# Designing a minibinder for an Emticicia DUF4783 protein

The target is a DUF4783 domain-containing protein from Emticicia.

Target sequence: MKYLMSAIVFIFLTSATRPNDDDSKRSREDNELADRIRMSFRGGNPRMLASCLNQHVELVIDSEKIDFQKISAQQAEQIFKSFFQKNPPLAFQYVYQGASNADLRYSVGTYRSRNKDFLVYILVRRADANKYVIDTIQFREG

Starting binder: SKLKKMLKKLAKKYKKFKKDPDPDIEDVAELLFKVHDLKMKVKKKLKKNDDDELEEIYKQVKKLILPTFDLLYKVMEKKKKDDDDDDD

Structure prediction before any mutation:
Amino acid sequence: MKYLMSAIVFIFLTSATRPNDDDSKRSREDNELADRIRMSFRGGNPRMLASCLNQHVELVIDSEKIDFQKISAQQAEQIFKSFFQKNPPLAFQYVYQGASNADLRYSVGTYRSRNKDFLVYILVRRADANKYVIDTIQFREG
Amino acid sequence: SKLKKMLKKLAKKYKKFKKDPDPDIEDVAELLFKVHDLKMKVKKKLKKNDDDELEEIYKQVKKLILPTFDLLYKVMEKKKKDDDDDDD
């Protein structure tokens, strides 16, 4: 009756798909970071986005031929400022969010702007027990 | 070595998805994650031991990042166009 479906679904889904929406695997701090990132994009806010970064971050913007393996959050803020000026925001949506372990998570989002659309890949690392930061952010122009 | 085997596995999976006419978006996104994860593991080991094999593995894993990201974009873009056609 009721729990036979649940048992089978859990076995197969954990091998091929994400677990169902179980917030117990994601801390409040991780969720708050994800929301702050979303708000940063929706507002085109370079300072808010840069506040989400590790002290040093990998930043790739394919269309601008930007590929920095290690750049400071302050330098990244200036790049985000130019990016949002060239590509004013219309929408941002997470289209995929995954977690492989407690310390490292990834998100894929779409950023729509007045000029161009972008796929955004975001790698989030646990910096300490209560803090998550962006370790990698990549933009791919459509 | 263990890291080299992991690299070969990821490269093989990339080639498989690239040939697939309709790969699963979630599988391609997870592949990209695993490529970044391997890159960080190799980088961490390079900080401790400067090793020519590790340097080569690091170089090769970095080469997978942009093609895998591009593949993810193309797969997502194809599904977006298919959905738009259904709406019309």
């Amino acid at each position: 009756m009721k729990y036979l479906m649940s048992a089978i679904v859990f076995i197969f889904l954990t091998s091929a798909t994400r677990p169902n929406d179980d917030d117990s695997k994601r801390s409040r701090e991780d969720n708050e970071l994800a929301d702050r990132i979303r708000m940063s994009f929706r507002g085109g806010n370079p300072r808010m986005l840069a506040s989400c970064l590790n002290q040093h971050v990998e930043l790739v913007i394919d269309s601008e031929k930007i590929d920095f393996q290690k750049i400071s959050a302050q330098q990244a803020e200036q790049i985000f400022k130019s990016f949002f000026q060239k590509n004013p925001p219309l929408a941002f949506q997470y289209v995929y969010q995954g977690a492989s372990n407690a310390d490292l998570r990834y998100s894929v989002g779409t950023y729509r702007s007045r000029n161009k659309d972008f796929l955004v890949y975001i790698l989030v690392r646990r910096a300490d027990a209560n803090k998550y930061v962006i370790d990698t952010i990549q933009f791919r122009e459509g | 070595s263990k890291l080299k085997k992991m690299l070969k596995k990821l490269a093989k999976k990339y080639k498989k998805f690239k040939k697939d006419p309709d790969p699963d978006i979630e599988d391609v996104a997870e592949l990209l994650f695993k490529v970044h994860d391997l890159k960080m593991k190799v980088k961490k080991k390079l900080k401790k031991n400067d090793d020519d094999e590790l340097e080569e593995i690091y170089k090769q894993v970095k080469k997978l990042i942009l093609p895998t990201f591009d593949l993810l974009y193309k797969v997502m873009e194809k599904k977006k166009k298919d959905d738009d056609d259904d709406d019309d």

All structures and binding outcomes here are computed predictions, not measurements.

## 1. Leu32Tyr/His36Arg/Met40Asp

As a result of Leu32Tyr/His36Arg/Met40Asp, predicted affinity falls sharply, and the mutant has no reliable placement on the target. In the starting binder these helix 2 residues cover the target's Tyr121, Leu123 and Leu104, and His36 hydrogen-bonds to target Gln138. New charges beside that largely nonpolar patch may be costly, but the three effects cannot be separated.

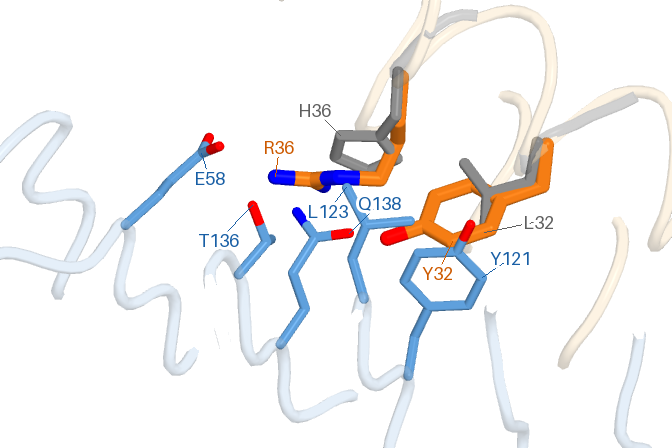
His36Arg and Leu32Tyr overlaid on the earlier pose near target Tyr121, Leu123 and Gln138, with old side chains gray, new ones orange and target residues blue. The close-ups each come from a single predicted structure, whose polar contacts are dashed; a bond that most other predictions lack is treated as absent in the text.

## 2. Glu26Lys/Asp37Met/Lys62Arg

Next comes Glu26Lys/Asp37Met/Lys62Arg, which greatly helps predicted binding and becomes the current lead. On helix 3, Lys62 only grazed the target's Gln69, whereas Arg62 rests against it and forms a salt bridge with target Asp67. On helix 2, Lys26 lies against target Tyr96 as the glutamate did, and Met37 remains at the fringe near target Leu104. The salt bridge is a plausible contributor, though no replacement is isolated here.

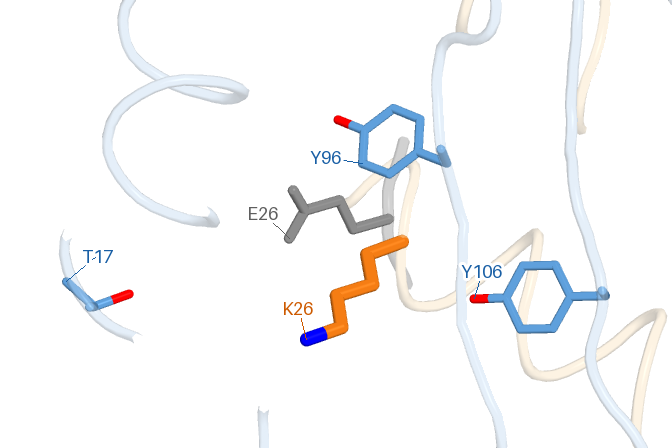
Glu26Lys with target Tyr96 and Tyr106.

## 3. Arg62Leu

In mutant Arg62Leu, predicted target binding is greatly diminished. Leucine cannot pair with the target's Asp67 and only brushes its Gln69. This polar site appears to suit arginine's reach and positive charge, so the lead keeps Arg62.

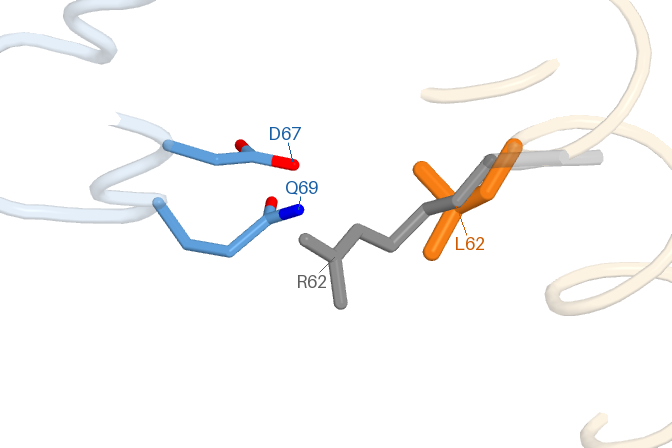
Arg62Leu with target Asp67 and Gln69.

## 4. Glu30Ala/Leu72Met/Tyr73Leu

Benchmarked against the current lead, Glu30Ala/Leu72Met/Tyr73Leu ranks lower for predicted binding and is set aside. Ala30 gives up most of the glutamate's contact with target Tyr106, and the binder's Ala29 loses that ring too. On helix 3, Met72 still meets target Val108 and Leu119, while Leu73 retains the tyrosine's partners, target Leu119, Arg140 and Gly142. Looser packing may be responsible, but the contacts single out no replacement.

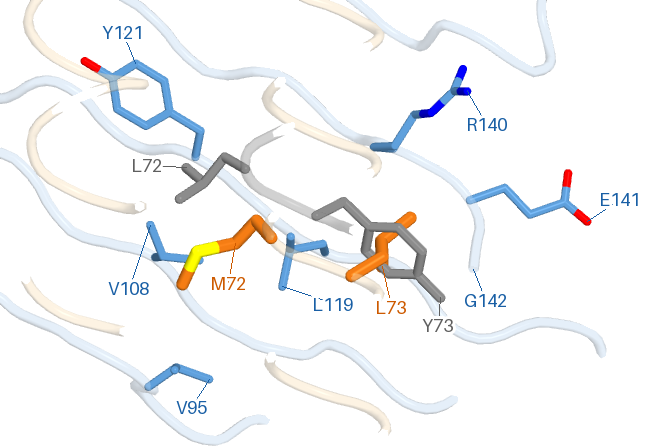
Tyr73Leu and Leu72Met with target Val108, Leu119, Arg140 and Gly142.

## 5. Phe33Thr/Lys39His/Ile65Val

With Phe33Thr/Lys39His/Ile65Val, predicted affinity decreases, and the lead stands. The binder's Phe33 spanned target Ser100, Leu104, Tyr106 and Leu123. The smaller threonine keeps only Tyr106 of these and hydrogen-bonds to target Tyr121. His39 trades a salt bridge with target Glu58 for a hydrogen bond to target Gln69, while position 65 remains marginal. Either the lost coverage or the lost charge pair could account for the decline.

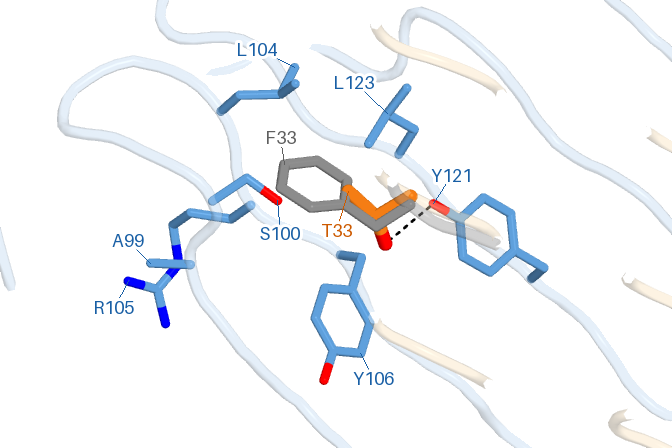
Phe33Thr with target Ser100, Leu104, Tyr106, Tyr121 and Leu123.

## 6. Leu32Lys/Phe69Pro/Leu72His

Consider Leu32Lys/Phe69Pro/Leu72His. It badly hurts predicted binding and leaves no trustworthy model of the complex. In the lead, Leu32 leans on target Tyr121, Leu72 covers target Val108 and Leu119, and Phe69 lies across a patch that includes target Leu119, Tyr121, Gln138 and Arg140. All three hydrophobic side chains go at once, and proline may also distort helix 3.

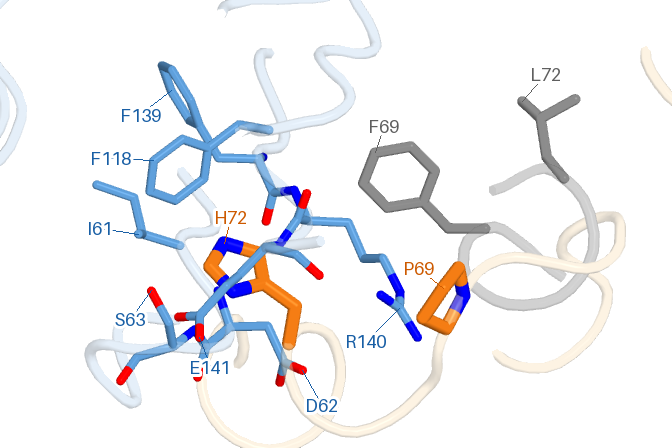
Phe69Pro and Leu72His overlaid on the earlier pose, with target Phe118, Phe139 and Arg140.

## 7. His36Ile/Met40Val/Asp87Ile

Mutant His36Ile/Met40Val/Asp87Ile has much diminished predicted binding, and its position on the target is again uncertain. In the lead, His36 contacts target Tyr121 and Gln138, Met40 reaches target Leu104 and Leu123, and Asp87 has no stable partner on the target. Valine may be too short, and two beta-branched residues a turn apart could weaken helix 2, but neither explanation is tested alone.

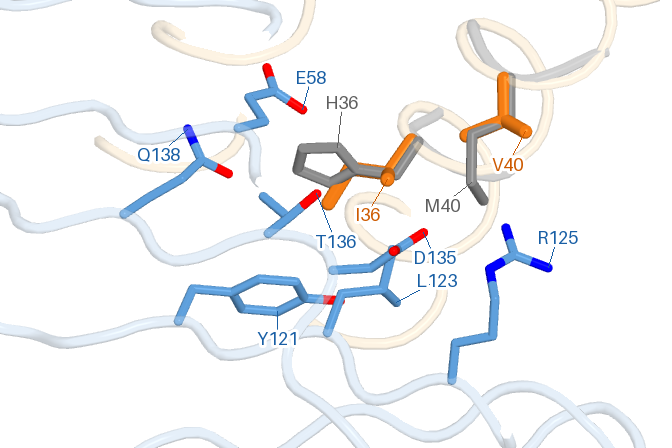
His36Ile and Met40Val overlaid on the earlier pose, with target Tyr121, Leu123 and Gln138.

## 8. Phe33His

Compared with the current lead, Phe33His ranks far higher for predicted binding and takes its place, carrying Lys26, Met37 and Arg62 forward. Histidine gives up the phenylalanine's contacts with target Leu104 and Leu123 but stays against target Ser100 and Tyr106. It hydrogen-bonds to Ser100 and to target Tyr121, which Phe33 could bond only through its backbone. A polar ring seems well matched to this hydroxyl-rich site. Elsewhere, the binder's Lys43 settles against target Gln69, and its Leu66 against target Arg140.

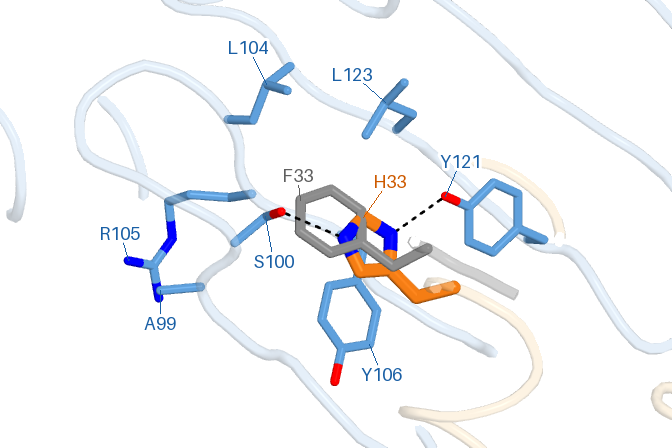
Phe33His with target Ser100, Tyr106 and Tyr121.

## 9. Phe69Val

As a result of Phe69Val, predicted affinity drops steeply. The binder's phenylalanine bridged target Leu119, Tyr121, Gln138 and Arg140, whereas valine reaches only Arg140, and the binder shifts position. The broad ring probably anchors helix 3 in a way that a small hydrophobic group cannot, and it is retained.

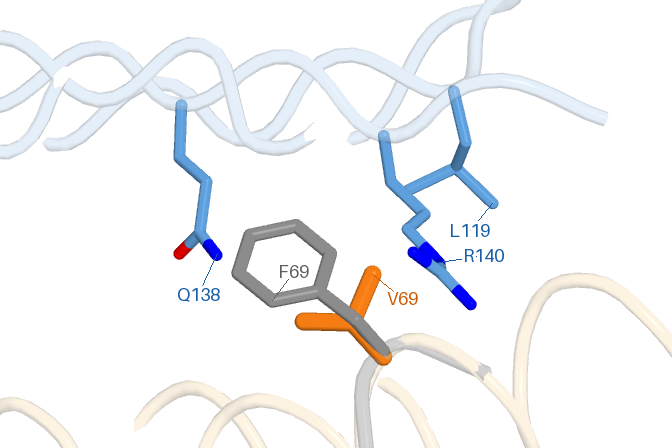
Phe69Val with target Leu119, Gln138 and Arg140, the old binder overlaid on the new pose.

## 10. His33Ala

Turning to His33Ala, this replacement hurts predicted binding severely. Alanine keeps contact with target Tyr106 and makes a backbone hydrogen bond to target Tyr121, but loses target Ser100. The binder moves, and its Met40, Lys43 and Leu66 lose contacts as well. This suggests that histidine's advantage comes from what its ring supplies, beyond simply being smaller than phenylalanine.

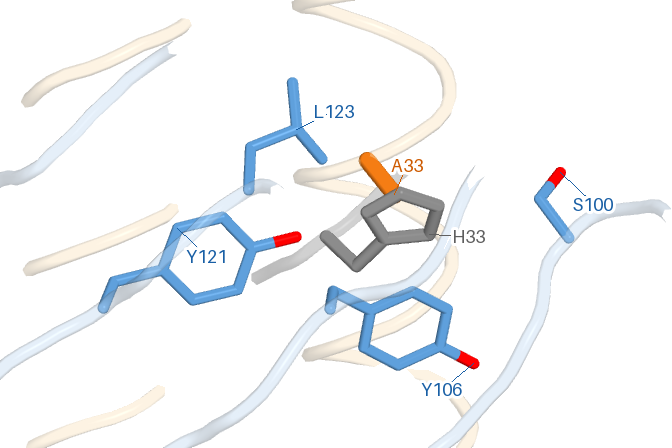
His33Ala with target Ser100, Tyr106 and Tyr121.

## 11. Ile65Gln

In mutant Ile65Gln, predicted target binding is roughly preserved, and the lead keeps isoleucine. Ile65 scarcely reached the target's Gln138, while glutamine hydrogen-bonds to it. However, the binder's His36 switches its own bond from Gln138 to target Thr136, and its Tyr58 loses a bond to target Gln69. The new hydrogen bond seems to rearrange the polar network without strengthening it.

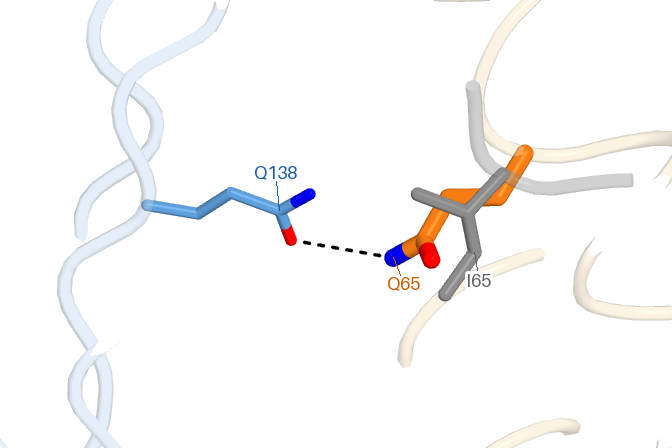
Ile65Gln with target Gln138.

## 12. Ile25Val/His33Ala/Met40Lys

Benchmarked against the current lead, Ile25Val/His33Ala/Met40Lys ranks far lower for predicted binding. Ala33 again loses target Ser100, and the pose changes. Lys40 exchanges methionine's packing against target Leu123 for a salt bridge with target Asp135, while position 25 stays peripheral. His33Ala alone causes a large loss, so the only clear lesson about the other replacements is that they do not rescue it.

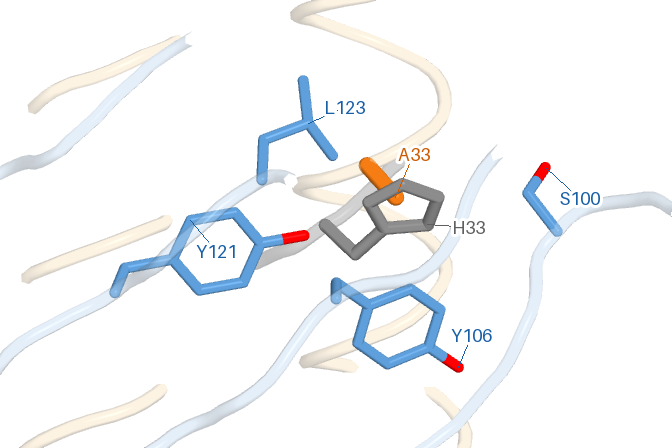
His33Ala in the triple mutant, with target Ser100, Tyr106 and Tyr121.

## 13. His36Leu

With His36Leu, predicted affinity holds about level, and the lead is unchanged. Leucine keeps the histidine's contact with target Tyr121 but cannot hydrogen-bond to target Gln138. The binder's Asp70 also loses its salt bridge with target Arg140, while its Met40 gains contact with target Thr136. Packing against Tyr121 may therefore matter more at position 36 than the hydrogen bond does.

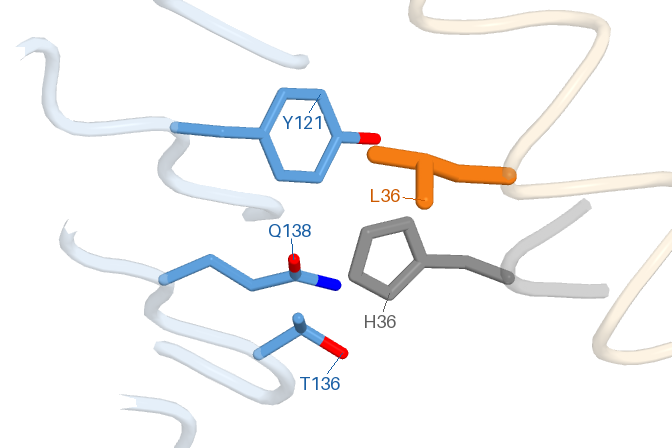
His36Leu with target Tyr121, Thr136 and Gln138.

## 14. Ile25Leu

Now take Ile25Leu, which makes little difference to predicted binding and is not adopted. Leucine sits against the target's Val95, which isoleucine only skimmed. A modest nonpolar contact at this edge of the interface apparently adds little.

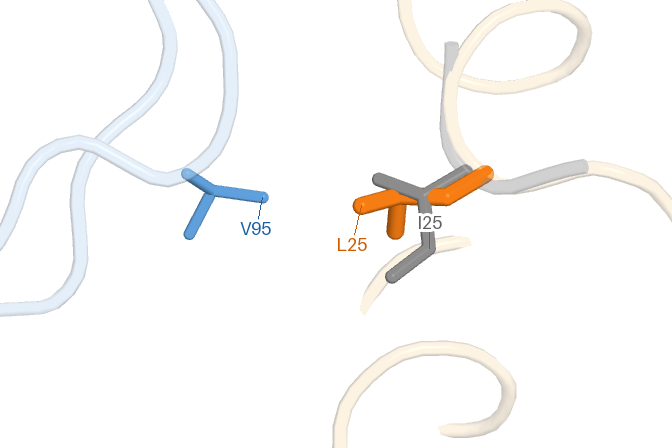
Ile25Leu with target Val95.

## 15. Lys39Ile

Mutant Lys39Ile shows greatly diminished predicted binding, so lysine stays. The salt bridge with target Glu58 disappears, and isoleucine finds no lasting contact. The binder's Arg62 picks up Glu58, evidently without making up the loss, and its Lys43 leaves target Gln69. Together with the histidine in mutant 5, this suggests that position 39 needs a long, positively charged side chain.

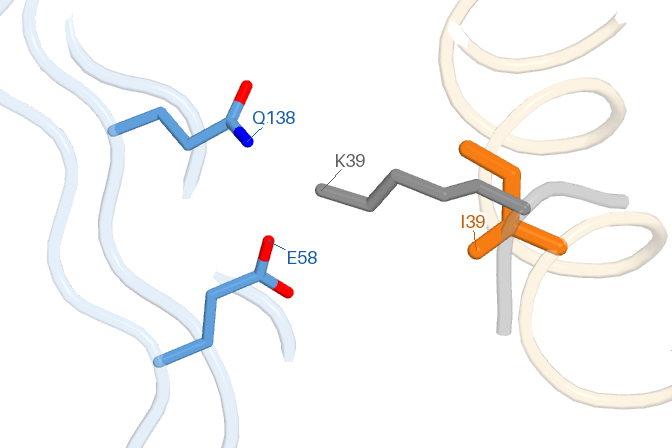
Lys39Ile with target Glu58 and Gln138.

## 16. Glu30Ala/Leu32His/Arg62Met

Set against the current lead, Glu30Ala/Leu32His/Arg62Met ranks far lower for predicted binding and is dropped. Position 30 has only a glancing contact with target Tyr106 before and after. His32 keeps the leucine's contact with target Tyr121 and adds a hydrogen bond to target Gln138, but Met62 forfeits the salt bridge with target Asp67. That loss is the likeliest cause, given Arg62Leu, although the other replacements may contribute.

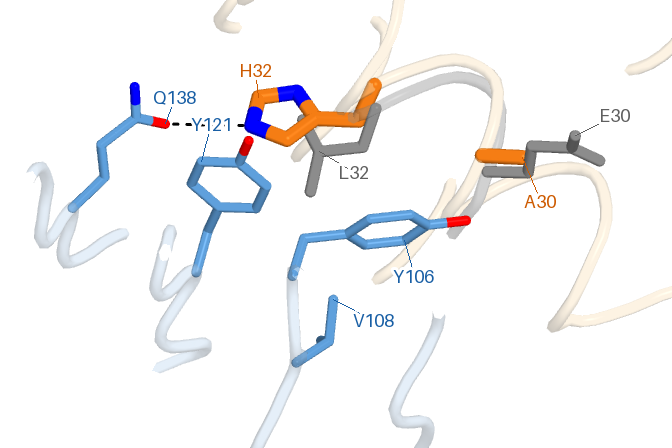
Leu32His and Glu30Ala with target Tyr106, Tyr121 and Gln138.

## What the target favors

The best design is mutant 8, which differs from the start by Glu26Lys/Phe33His/Asp37Met/Lys62Arg. Its predicted binding is far better than the starting binder's, and its interface is modelled with confidence.

Final binder: SKLKKMLKKLAKKYKKFKKDPDPDIKDVAELLHKVHMLKMKVKKKLKKNDDDELEEIYKQVRKLILPTFDLLYKVMEKKKKDDDDDDD

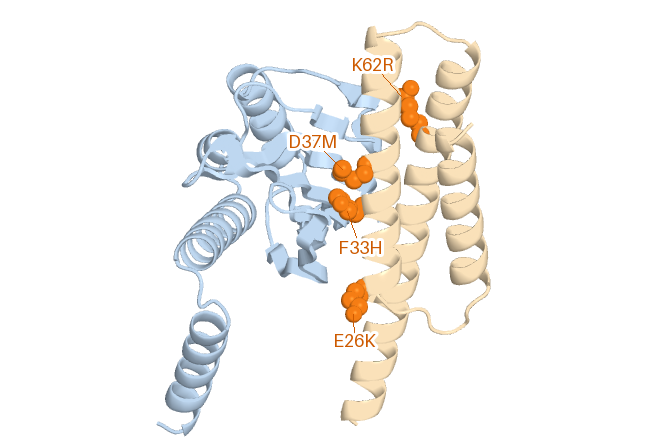
The final complex, with the target pale blue, the binder pale orange and side chains that differ from the start as orange spheres.

The predictions favor two helices laid across the target's strands, with four binder positions supported by single replacements. Position 33 does best with histidine, a ring that can hydrogen-bond to target Ser100 and Tyr121. Position 69 favors a large aromatic side chain over target Leu119, Tyr121, Gln138 and Arg140. Lys39 and Arg62 supply long, positive side chains for target Glu58 and Asp67, respectively.

Around these, the models support keeping the binder's Leu32, Met40, Leu72 and Tyr73 for packing, although each was changed only in combination. The separate contributions of its Lys26 and Met37 are also unresolved. There is latitude at binder positions 25, 36 and 65, where leucine, leucine and glutamine, respectively, leave predicted binding about the same.

The predictions argue against small side chains at binder positions 33 and 69, uncharged replacements at 39 and 62, and changing several packing residues at once. An extra hydrogen bond or edge contact does not by itself promise a gain.